# Designing a minibinder against a Zn-ribbon domain-containing OB-fold protein

The target is a Zn-ribbon domain-containing OB-fold protein.

Target sequence: MSELRNAREISLPMDASFRWSVGEYMERFFAELGEEKLVGIRCPSCRKVFVPPRMVCEYCFAETEGWVEVGPRATVVAFTVAHVEVDPKSGGLRDLEVPRIVALIRPDGADSAFVHRVYEVGPEDMQVGMKLEPVWTAEPCGYLFDLPCFRPVKGGR

Starting binder sequence: GSSDSEYAEVFSFSPDTSEEEIDAFIEAVLENARMAGFKRARIIIYRDEDDGNIYVETHFYRN

Here is the predicted structure of the unmutated complex.
């Protein structure tokens, strides 16, 4: 239960060692999004499907292959309401004017999950296990890869 | 050295959230930050004794 007794701190470099290969895979991923499809890629060894796609399976170290359509619905694995209380730089920042719902979501058919914003639902109505669907619009929800927002599936699941 | 983060965000999780769920969430946030072009991250995880919640403080740097 109370397994987090002490603060845990991790500092790490985040420079992608596979940046050029990620670009190739992400180009395919974004092209399929333009066709309102989510795609992942399969490891030929352990058969896990990863979203977003990546060149090397982190478990098997084998080169991935075998593009797989996943979702487009996804399941909420975990969620939180993000806010910034303290800006380490200024020491004075408080809450976001509009708190945002951020969820870890796993597309149907994928063995990995990714974090994304969830819209069209109040924090009090969020629950683990609920189904979400992408909102296919021209307006991007994220900043880097302009993924569609996700919202609860009609019918309350 | 220079420790000012270029982006910081604090997530709160209920006391019931498992370590596995929190670790998966952190890995996904790191992936988003990498794709956004950040070069370094500093992650602090702690439980607040006053409210029992688990806080994940993320700091990202473009240097």
């Amino acid at each position: 239960m109370s397994e987090l007794r002490n603060a845990r701190e991790i500092s790490l470099p985040m420079d992608a060692s596979f940046r050029w290969s990620v670009g190739e895979y992400m180009e395919r991923f974004f092209a399929e999004l333009g066709e309102e499809k989510l795609v992942g890629i399969r490891c030929p060894s352990c058969r896990k499907v990863f979203v977003p796609p990546r060149m090397v399976c982190e478990y098997c170290f084998a080169e991935t292959e075998g593009w797989v359509e996943v979702g487009p619905r996804a399941t909420v694995v975990a969620f939180t309401v993000a806010h910034v209380e303290v800006d380490p730089k200024s020491g004075g920042l408080r809450d976001l004017e509009v708190p945002r719902i951020v969820a870890l979501i796993r597309p149907d058919g994928a063995d990995s999950a990714f974090v994304h914003r969830v819209y069209e639902v109040g924090p009090e109505d969020m629950q683990v296990g609920m189904k979400l669907e992408p909102v296919w619009t021209a307006e991007p929800c994220g900043y880097l890869f302009d993924l569609p927002c996700f919202r609860p599936v009609k019918g309350g699941r | 050295g220079s420790s000012d983060s270029e982006y910081a965000e604090v997530f709160s999780f209920s006391p019931d959230t498992s370590e596995e769920e929190i670790d998966a969430f952190i890995e996904a946030v790191l992936e988003n930050a990498r794709m956004a072009g950040f070069k370094r991250a500093r992650i602090i995880i702690y439980r607040d004794e006053d409210d029992g919640n688990i806080y994940v403080e993320t700091h990202f740097y473009r240097n």

All structures and binding outcomes described here are computed predictions, not measurements.

## Step 1: Ala8 to Met, Phe11 to Tyr, Phe25 to His, Arg34 to Asn

These swaps, two in the binder's first strand and two in its helix, are predicted to be deleterious. Neither the variant nor the starting design docks convincingly, so contacts cannot explain the difference. The starting design remains the baseline.

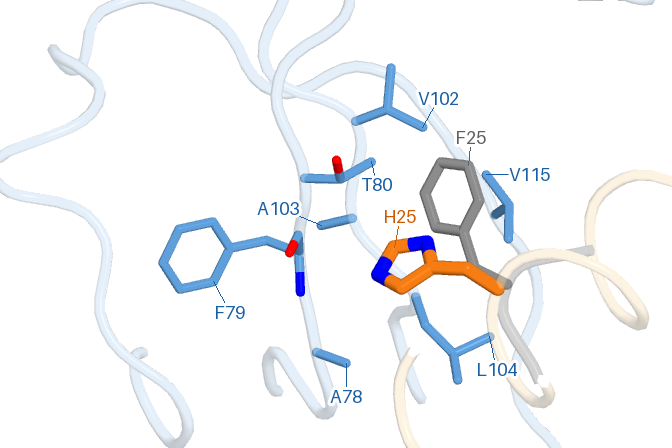
Phe25 to His near target Ala78, Leu104 and Val115, with the old side chain gray, the new one orange and target residues blue. The close-ups each come from a single predicted structure, whose polar contacts are dashed; the text counts only contacts that most of the models share.

## Step 2: Ala24 to Leu, Ala36 to Val, Phe38 to Ile, Lys39 to Met

This set, spanning the helix, the following loop and the second strand, is predicted to be neutral. Despite the added aliphatic surface, the binder's placement remains uncertain. The baseline stands.

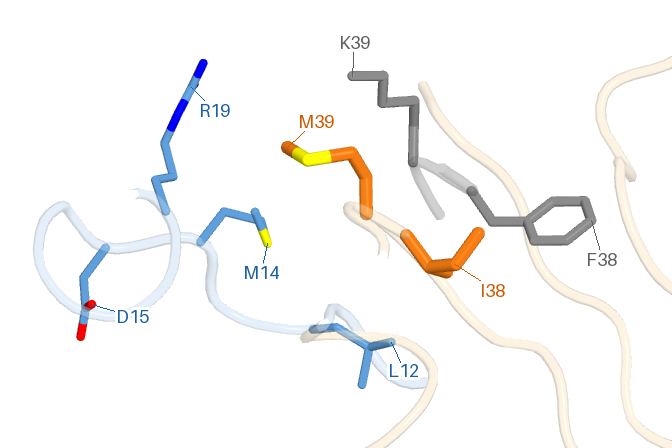
Lys39 to Met and Phe38 to Ile, with target Leu12, Met14, Asp15 and Arg19.

## Step 3: Ala24 to Glu

Predicted affinity is essentially unchanged by this swap in the helix. The added negative charge yields no reliable binding mode, and the swap is dropped.

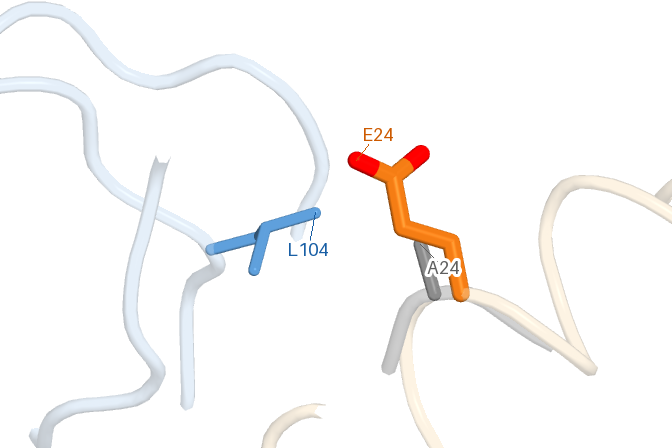
Ala24 to Glu, with target Leu104.

## Step 4: Ser12 to Ile, Phe25 to Met, Val29 to Ala, Gly52 to Glu

Together these swaps are predicted to be strongly beneficial, and the binder now adopts a defined position. Ile12, in the first strand, rests against target Ala82. In the helix, Met25 packs against target Ala78, Leu104 and Val115, while Ala29 grazes target Val115 and Tyr143. Glu52, in the third strand, makes no lasting contact.

A flexible methionine and a small alanine may let the helix settle onto this hydrophobic surface, although no swap can be credited alone. All four enter the new baseline.

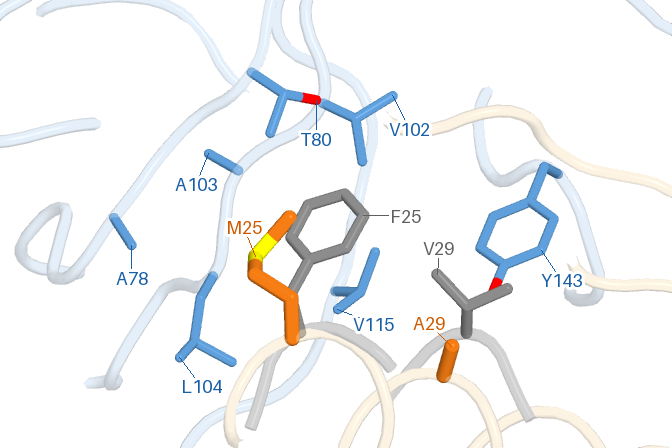
Phe25 to Met and Val29 to Ala, with target Ala78, Leu104, Val115 and Tyr143.

## Step 5: Asn32 to Phe, Arg47 to Thr

The pair is predicted to be neutral. In the helix, Asn32 hydrogen-bonds to the backbone of target Val115 and touches target Phe145. Phenylalanine gives up that bond for broader packing, including target Pro52, Phe114 and Leu144. In the second strand, Thr47 forms a backbone hydrogen bond with target Arg5, where Arg47 has no persistent partner.

Binder Met35 also loses target Pro53, so gains and losses may cancel. The baseline is unchanged.

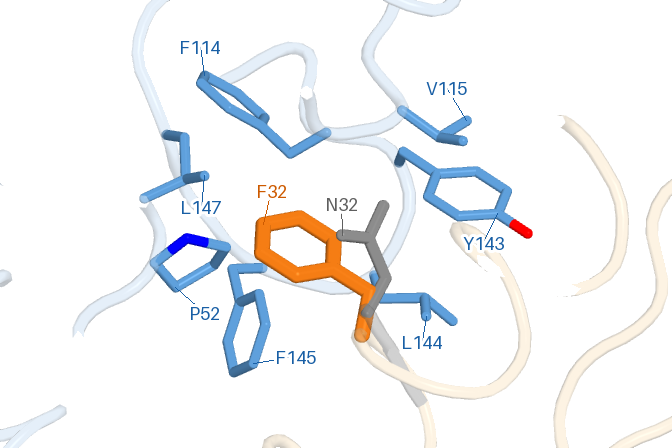
Asn32 to Phe, with target Pro52, Phe114, Val115, Leu144 and Phe145.

## Step 6: Ala28 to Pro, Glu31 to Arg, Arg42 to Lys, Ile43 to Thr

Predicted affinity is much lower with these swaps, and the defined binding mode disappears. In the baseline helix, Ala28 touches target Val115 and Glu31 forms a salt bridge with target Arg54. In the second strand, Arg42 forms a salt bridge with target Glu9, and the backbone of Ile43 pairs with target Ile10.

Proline could disrupt the helix, and Arg31 could repel target Arg54, but the effects cannot be separated. None is kept.

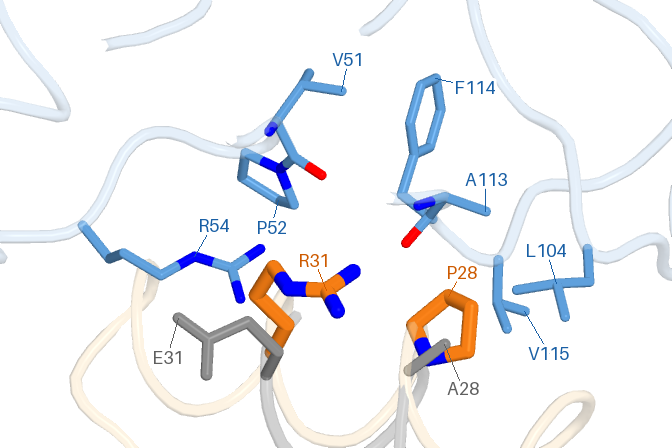
Glu31 to Arg and Ala28 to Pro, laid onto the baseline pose, with target Pro52, Arg54 and Val115.

## Step 7: Ala41 to Glu, Ile43 to Tyr

These second-strand swaps are predicted to destabilize the complex severely. Both positions retain their backbone hydrogen bonds, to target Leu12 and Ile10 respectively, and Tyr43 adds packing on Ile10. However, Ala41 packs against target Leu12 and Met14, whereas Glu41 keeps only Met14.

A carboxylate is probably ill suited to these nonpolar neighbors, and the tyrosine may be too bulky. The baseline stays.

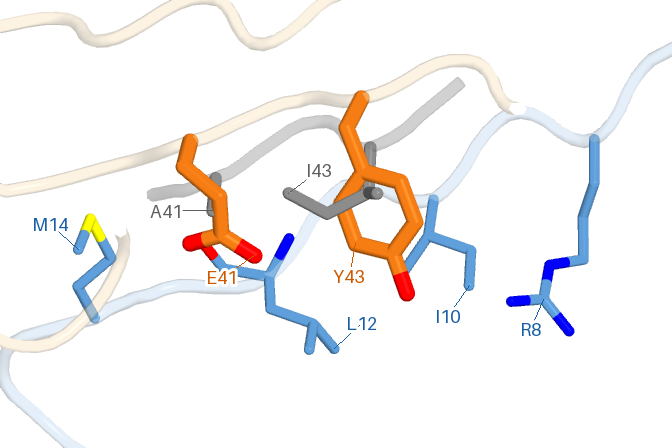
Ala41 to Glu and Ile43 to Tyr, with target Ile10, Leu12 and Met14.

## Step 8: Arg47 to Asn

This second-strand swap is predicted to be strongly deleterious. The binder no longer docks reliably, even though Arg47 has no lasting target contact to lose. Contacts therefore offer no explanation, but asparagine's low strand propensity may play a part. Arginine stays.

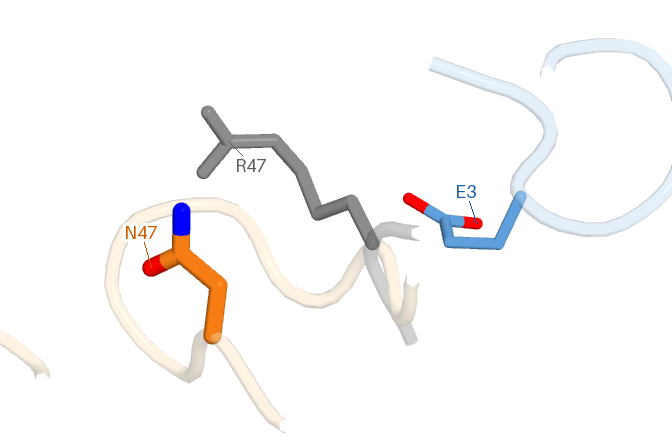
Arg47 to Asn, laid onto the baseline pose, with target Glu3.

## Step 9: Ala24 to Gly, Ala33 to Asn, Ile43 to Phe, Glu49 to Met

Predicted affinity falls sharply with this combination, and the binder's position becomes uncertain. In the baseline helix, Ala24 brushes target Leu104 and Ala33 packs against target Met14. Ile43 pairs with the target strand, and Glu49, in a loop, lies near the like-charged target Glu3.

Any relief of that repulsion may be outweighed by a weaker helix, a polar group beside target Met14 or a ring crowding position 43. The set is discarded.

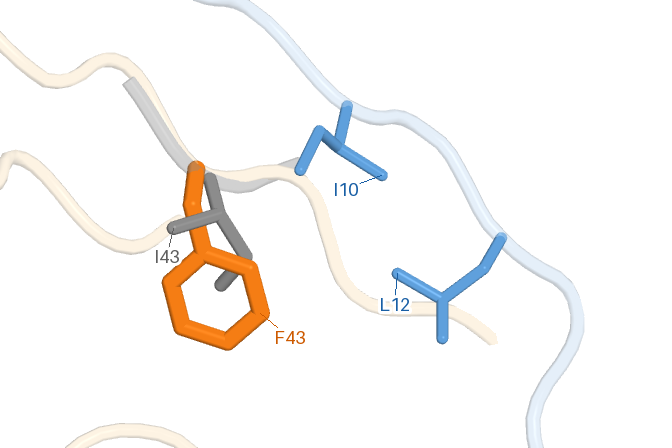
Ile43 to Phe, laid onto the baseline pose, with target Ile10 and Leu12.

## Step 10: Tyr46 to Lys

This second-strand swap is predicted to be neutral. Tyr46 packs against target Ala7, whereas lysine only skims target Arg5 and Ala7. New third-strand contacts with target His83, Val84 and Leu93 may compensate. The ring seems dispensable, but the baseline keeps it.

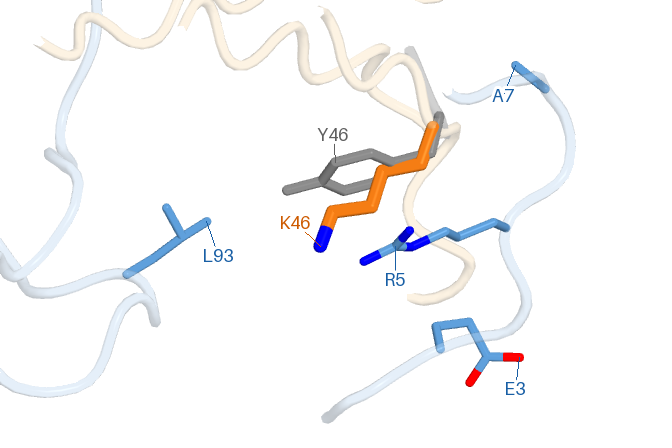
Tyr46 to Lys, with target Arg5, Ala7 and Leu93.

## Step 11: Tyr7 to Phe, Ala33 to Phe

The two phenylalanines are predicted to destabilize the complex greatly. In the first strand, removing the Tyr7 hydroxyl eliminates a hydrogen bond to target Arg117, and the ring keeps target Tyr143 but loses Leu144. In the helix, Phe33 contacts target Leu144 instead of Met14.

Either the missing bond or the extra bulk could be responsible. Neither swap is kept.

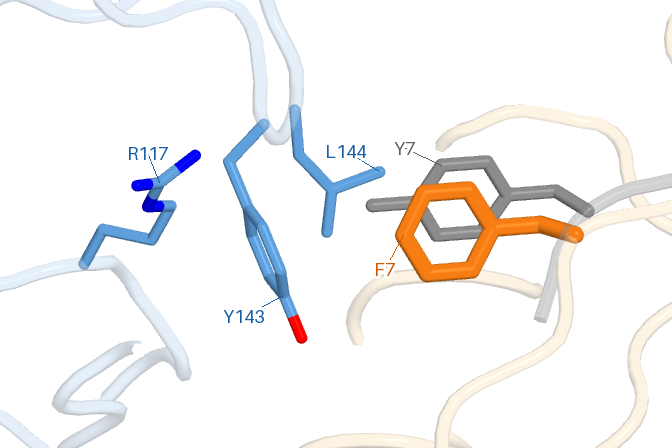
Tyr7 to Phe, with target Arg117, Tyr143 and Leu144.

## Step 12: Ala28 to Gly, Arg47 to Thr

Predicted affinity is higher with this pair. Gly28 makes lighter contact with target Val115 than alanine does, while Thr47 again packs and hydrogen-bonds with target Arg5. Binder Ile12 and Met25 both gain contact with target Thr80, although binder Glu9 and Glu31 lose target Arg100 and Arg54, respectively.

Glycine may let the helix reseat, and threonine favors strands, unlike the asparagine of step 8. Since Thr47 also appears in the neutral step 5, credit belongs to the pair. Both join the baseline.

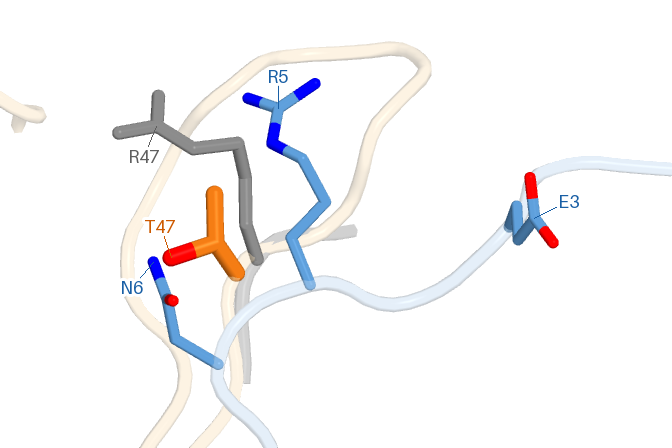
Arg47 to Thr, with target Glu3, Arg5 and Asn6.

## Step 13: Glu9 to Ala

This first-strand swap is predicted to be highly deleterious. Binder Glu9 forms a salt bridge with target Arg117 and packs against target Tyr143; with alanine, no dependable binding mode remains. The acidic side chain probably helps position the strand beside the target's arginines. Glutamate stays.

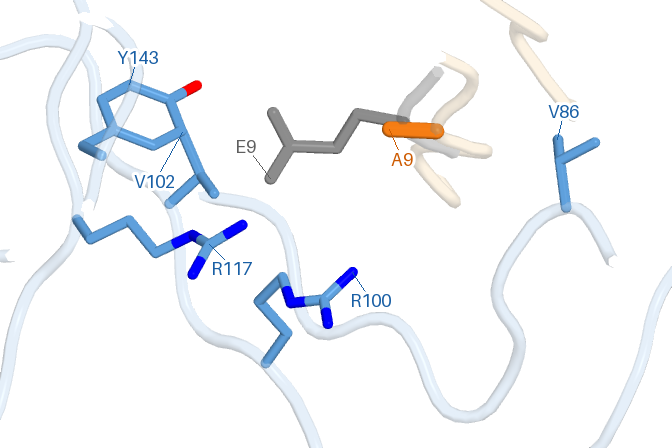
Binder Glu9 to Ala, laid onto the baseline pose, with target Arg100, Arg117 and Tyr143.

## Step 14: Ile45 to Trp

Tryptophan at this second-strand position gives a much lower predicted affinity. Ile45 pairs with the backbone of target Arg8 and packs against it. Trp45 touches target Ala7, Arg8 and Ile10, but the backbone bond is lost and the binder shifts. Binder Tyr7 and Ile12 also lose their hydrogen bonds to target Arg117 and Thr80.

The large ring apparently gains local packing at the expense of overall alignment. The baseline keeps isoleucine.

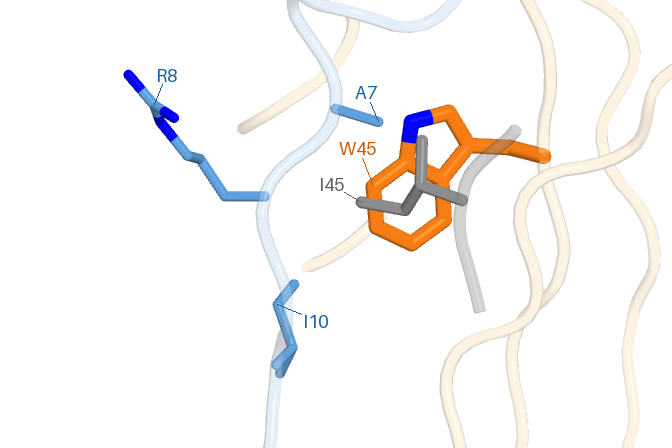
Ile45 to Trp, with the old binder laid onto the new pose, beside target Ala7, Arg8 and Ile10.

## Step 15: Ala24 to Glu, Thr58 to Phe

These swaps are predicted to stabilize the complex. In the helix, Glu24 packs against target Leu104, which alanine only brushes, presumably using its methylene groups. Position 58, in the third strand, has no lasting target contact before or after, so it may act through the binder's fold. Binder Ala8 and Val10 gain target Pro88 and Val86, while Thr47 loses its packing on target Arg5.

Glu24 alone is predicted to be neutral in step 3, but that binder has no defined position, so the contributions remain unresolved. Both are carried forward.

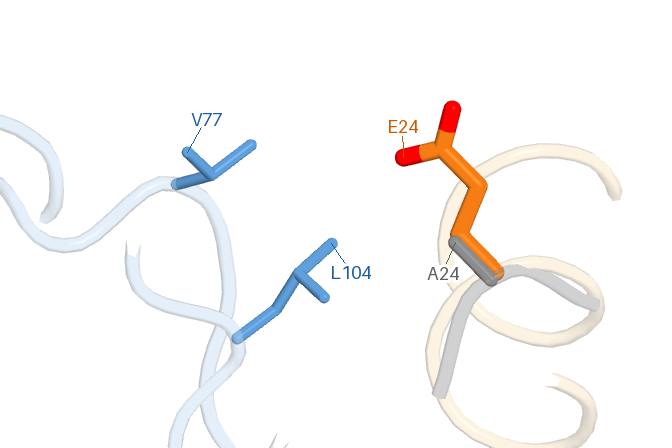
Ala24 to Glu, with target Val77 and Leu104.

## Step 16: Glu21 to Ile

This swap early in the helix is predicted to be beneficial. Glu21 only grazes target Val77 and Ala78, whereas isoleucine packs against Ala78. A nonpolar side chain probably suits this hydrophobic patch better than a charge, enough to offset lost packing on target Tyr143 and Arg8 elsewhere. Ile21 enters the baseline.

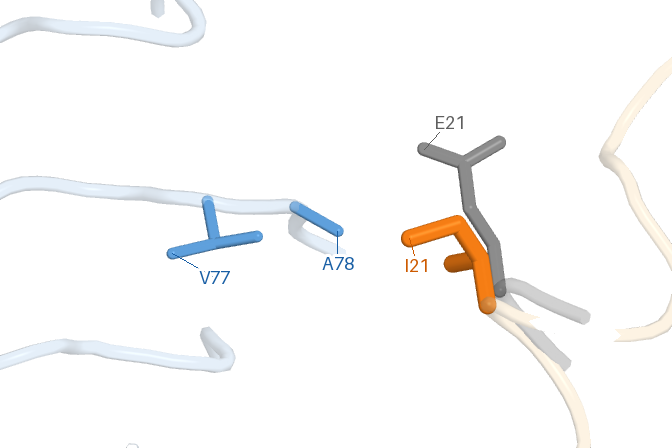
Glu21 to Ile, with target Val77 and Ala78.

## Step 17: Arg34 to Leu, Ala36 to Arg

Predicted affinity barely moves with these swaps late in the helix. Leu34 retains arginine's packing on target Met14 and Trp20, exchanging Ser21 for Val22. Arg36 retains alanine's contact with target Phe145, exchanging Leu144 for Tyr143. The new contacts appear roughly equivalent to the old, and the baseline stands.

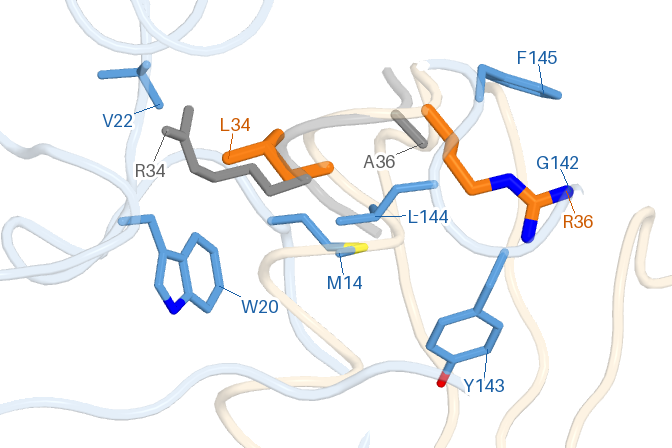
Arg34 to Leu and Ala36 to Arg, with target Met14, Trp20, Tyr143 and Phe145.

## Step 18: Phe38 to Tyr

This loop swap is predicted to be neutral. Either ring makes only glancing contact with target Met14 and Leu144, so the hydroxyl seems to add little. Phenylalanine stays.

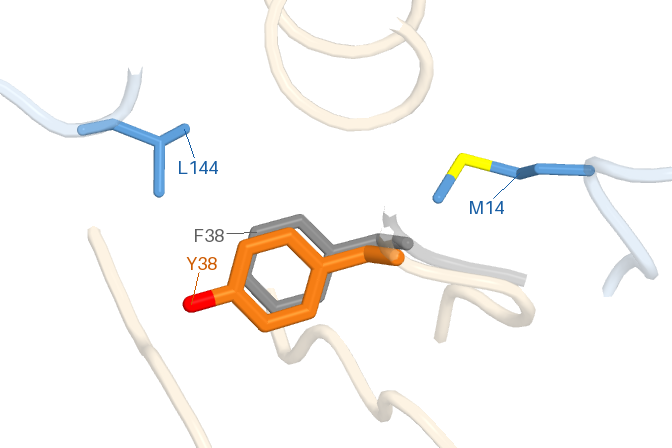
Phe38 to Tyr, with target Met14 and Leu144.

## The resulting design

The best design is the baseline from step 16, combining the swaps of steps 4, 12, 15 and 16. Its predicted affinity is far higher than the starting design's, and its interface is modelled with confidence.

Final binder sequence: GSSDSEYAEVFIFSPDTSEEIIDEMIEGALENARMAGFKRARIIIYTDEDDENIYVEFHFYRN

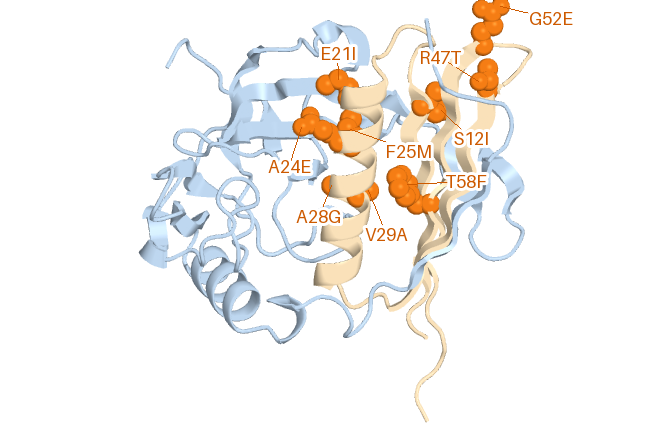
The final complex, with the target pale blue, the binder pale orange and side chains that differ from the start as orange spheres.

## What this target wants from a binder

The predictions favor a strand that pairs with the backbone of target Arg8, Ile10, Leu12 and Met14, through binder positions 45, 43, 41 and 39. Small Ala41 and branched Ile43 and Ile45 suit it, with Arg42 opposite target Glu9.

On the helix, they favor nonpolar Ile21 and flexible Met25 against the target surface spanning Ala78, Thr80, Leu104 and Val115, with small residues at 28, 29 and 33. Binder Asn32 bonds to the backbone of target Val115, and Met35 packs among target Met26, Phe30, Pro52 and Phe145.

On the first strand, they favor hydrophobic residues at 10 to 12, covering target Thr80, Ala82, Val84 and Val86. Binder Glu9 is worth preserving, although its salt bridge is not among the final modelled contacts. Positions 34, 36, 38 and 46 appear more tolerant.

The clearest things to avoid, each predicted to be strongly deleterious alone, are alanine at 9, tryptophan at 45 and asparagine at 47. Helical proline, charge at 41, aromatic rings at 43 and larger residues at 33 also look unfavorable, though only as parts of combined swaps.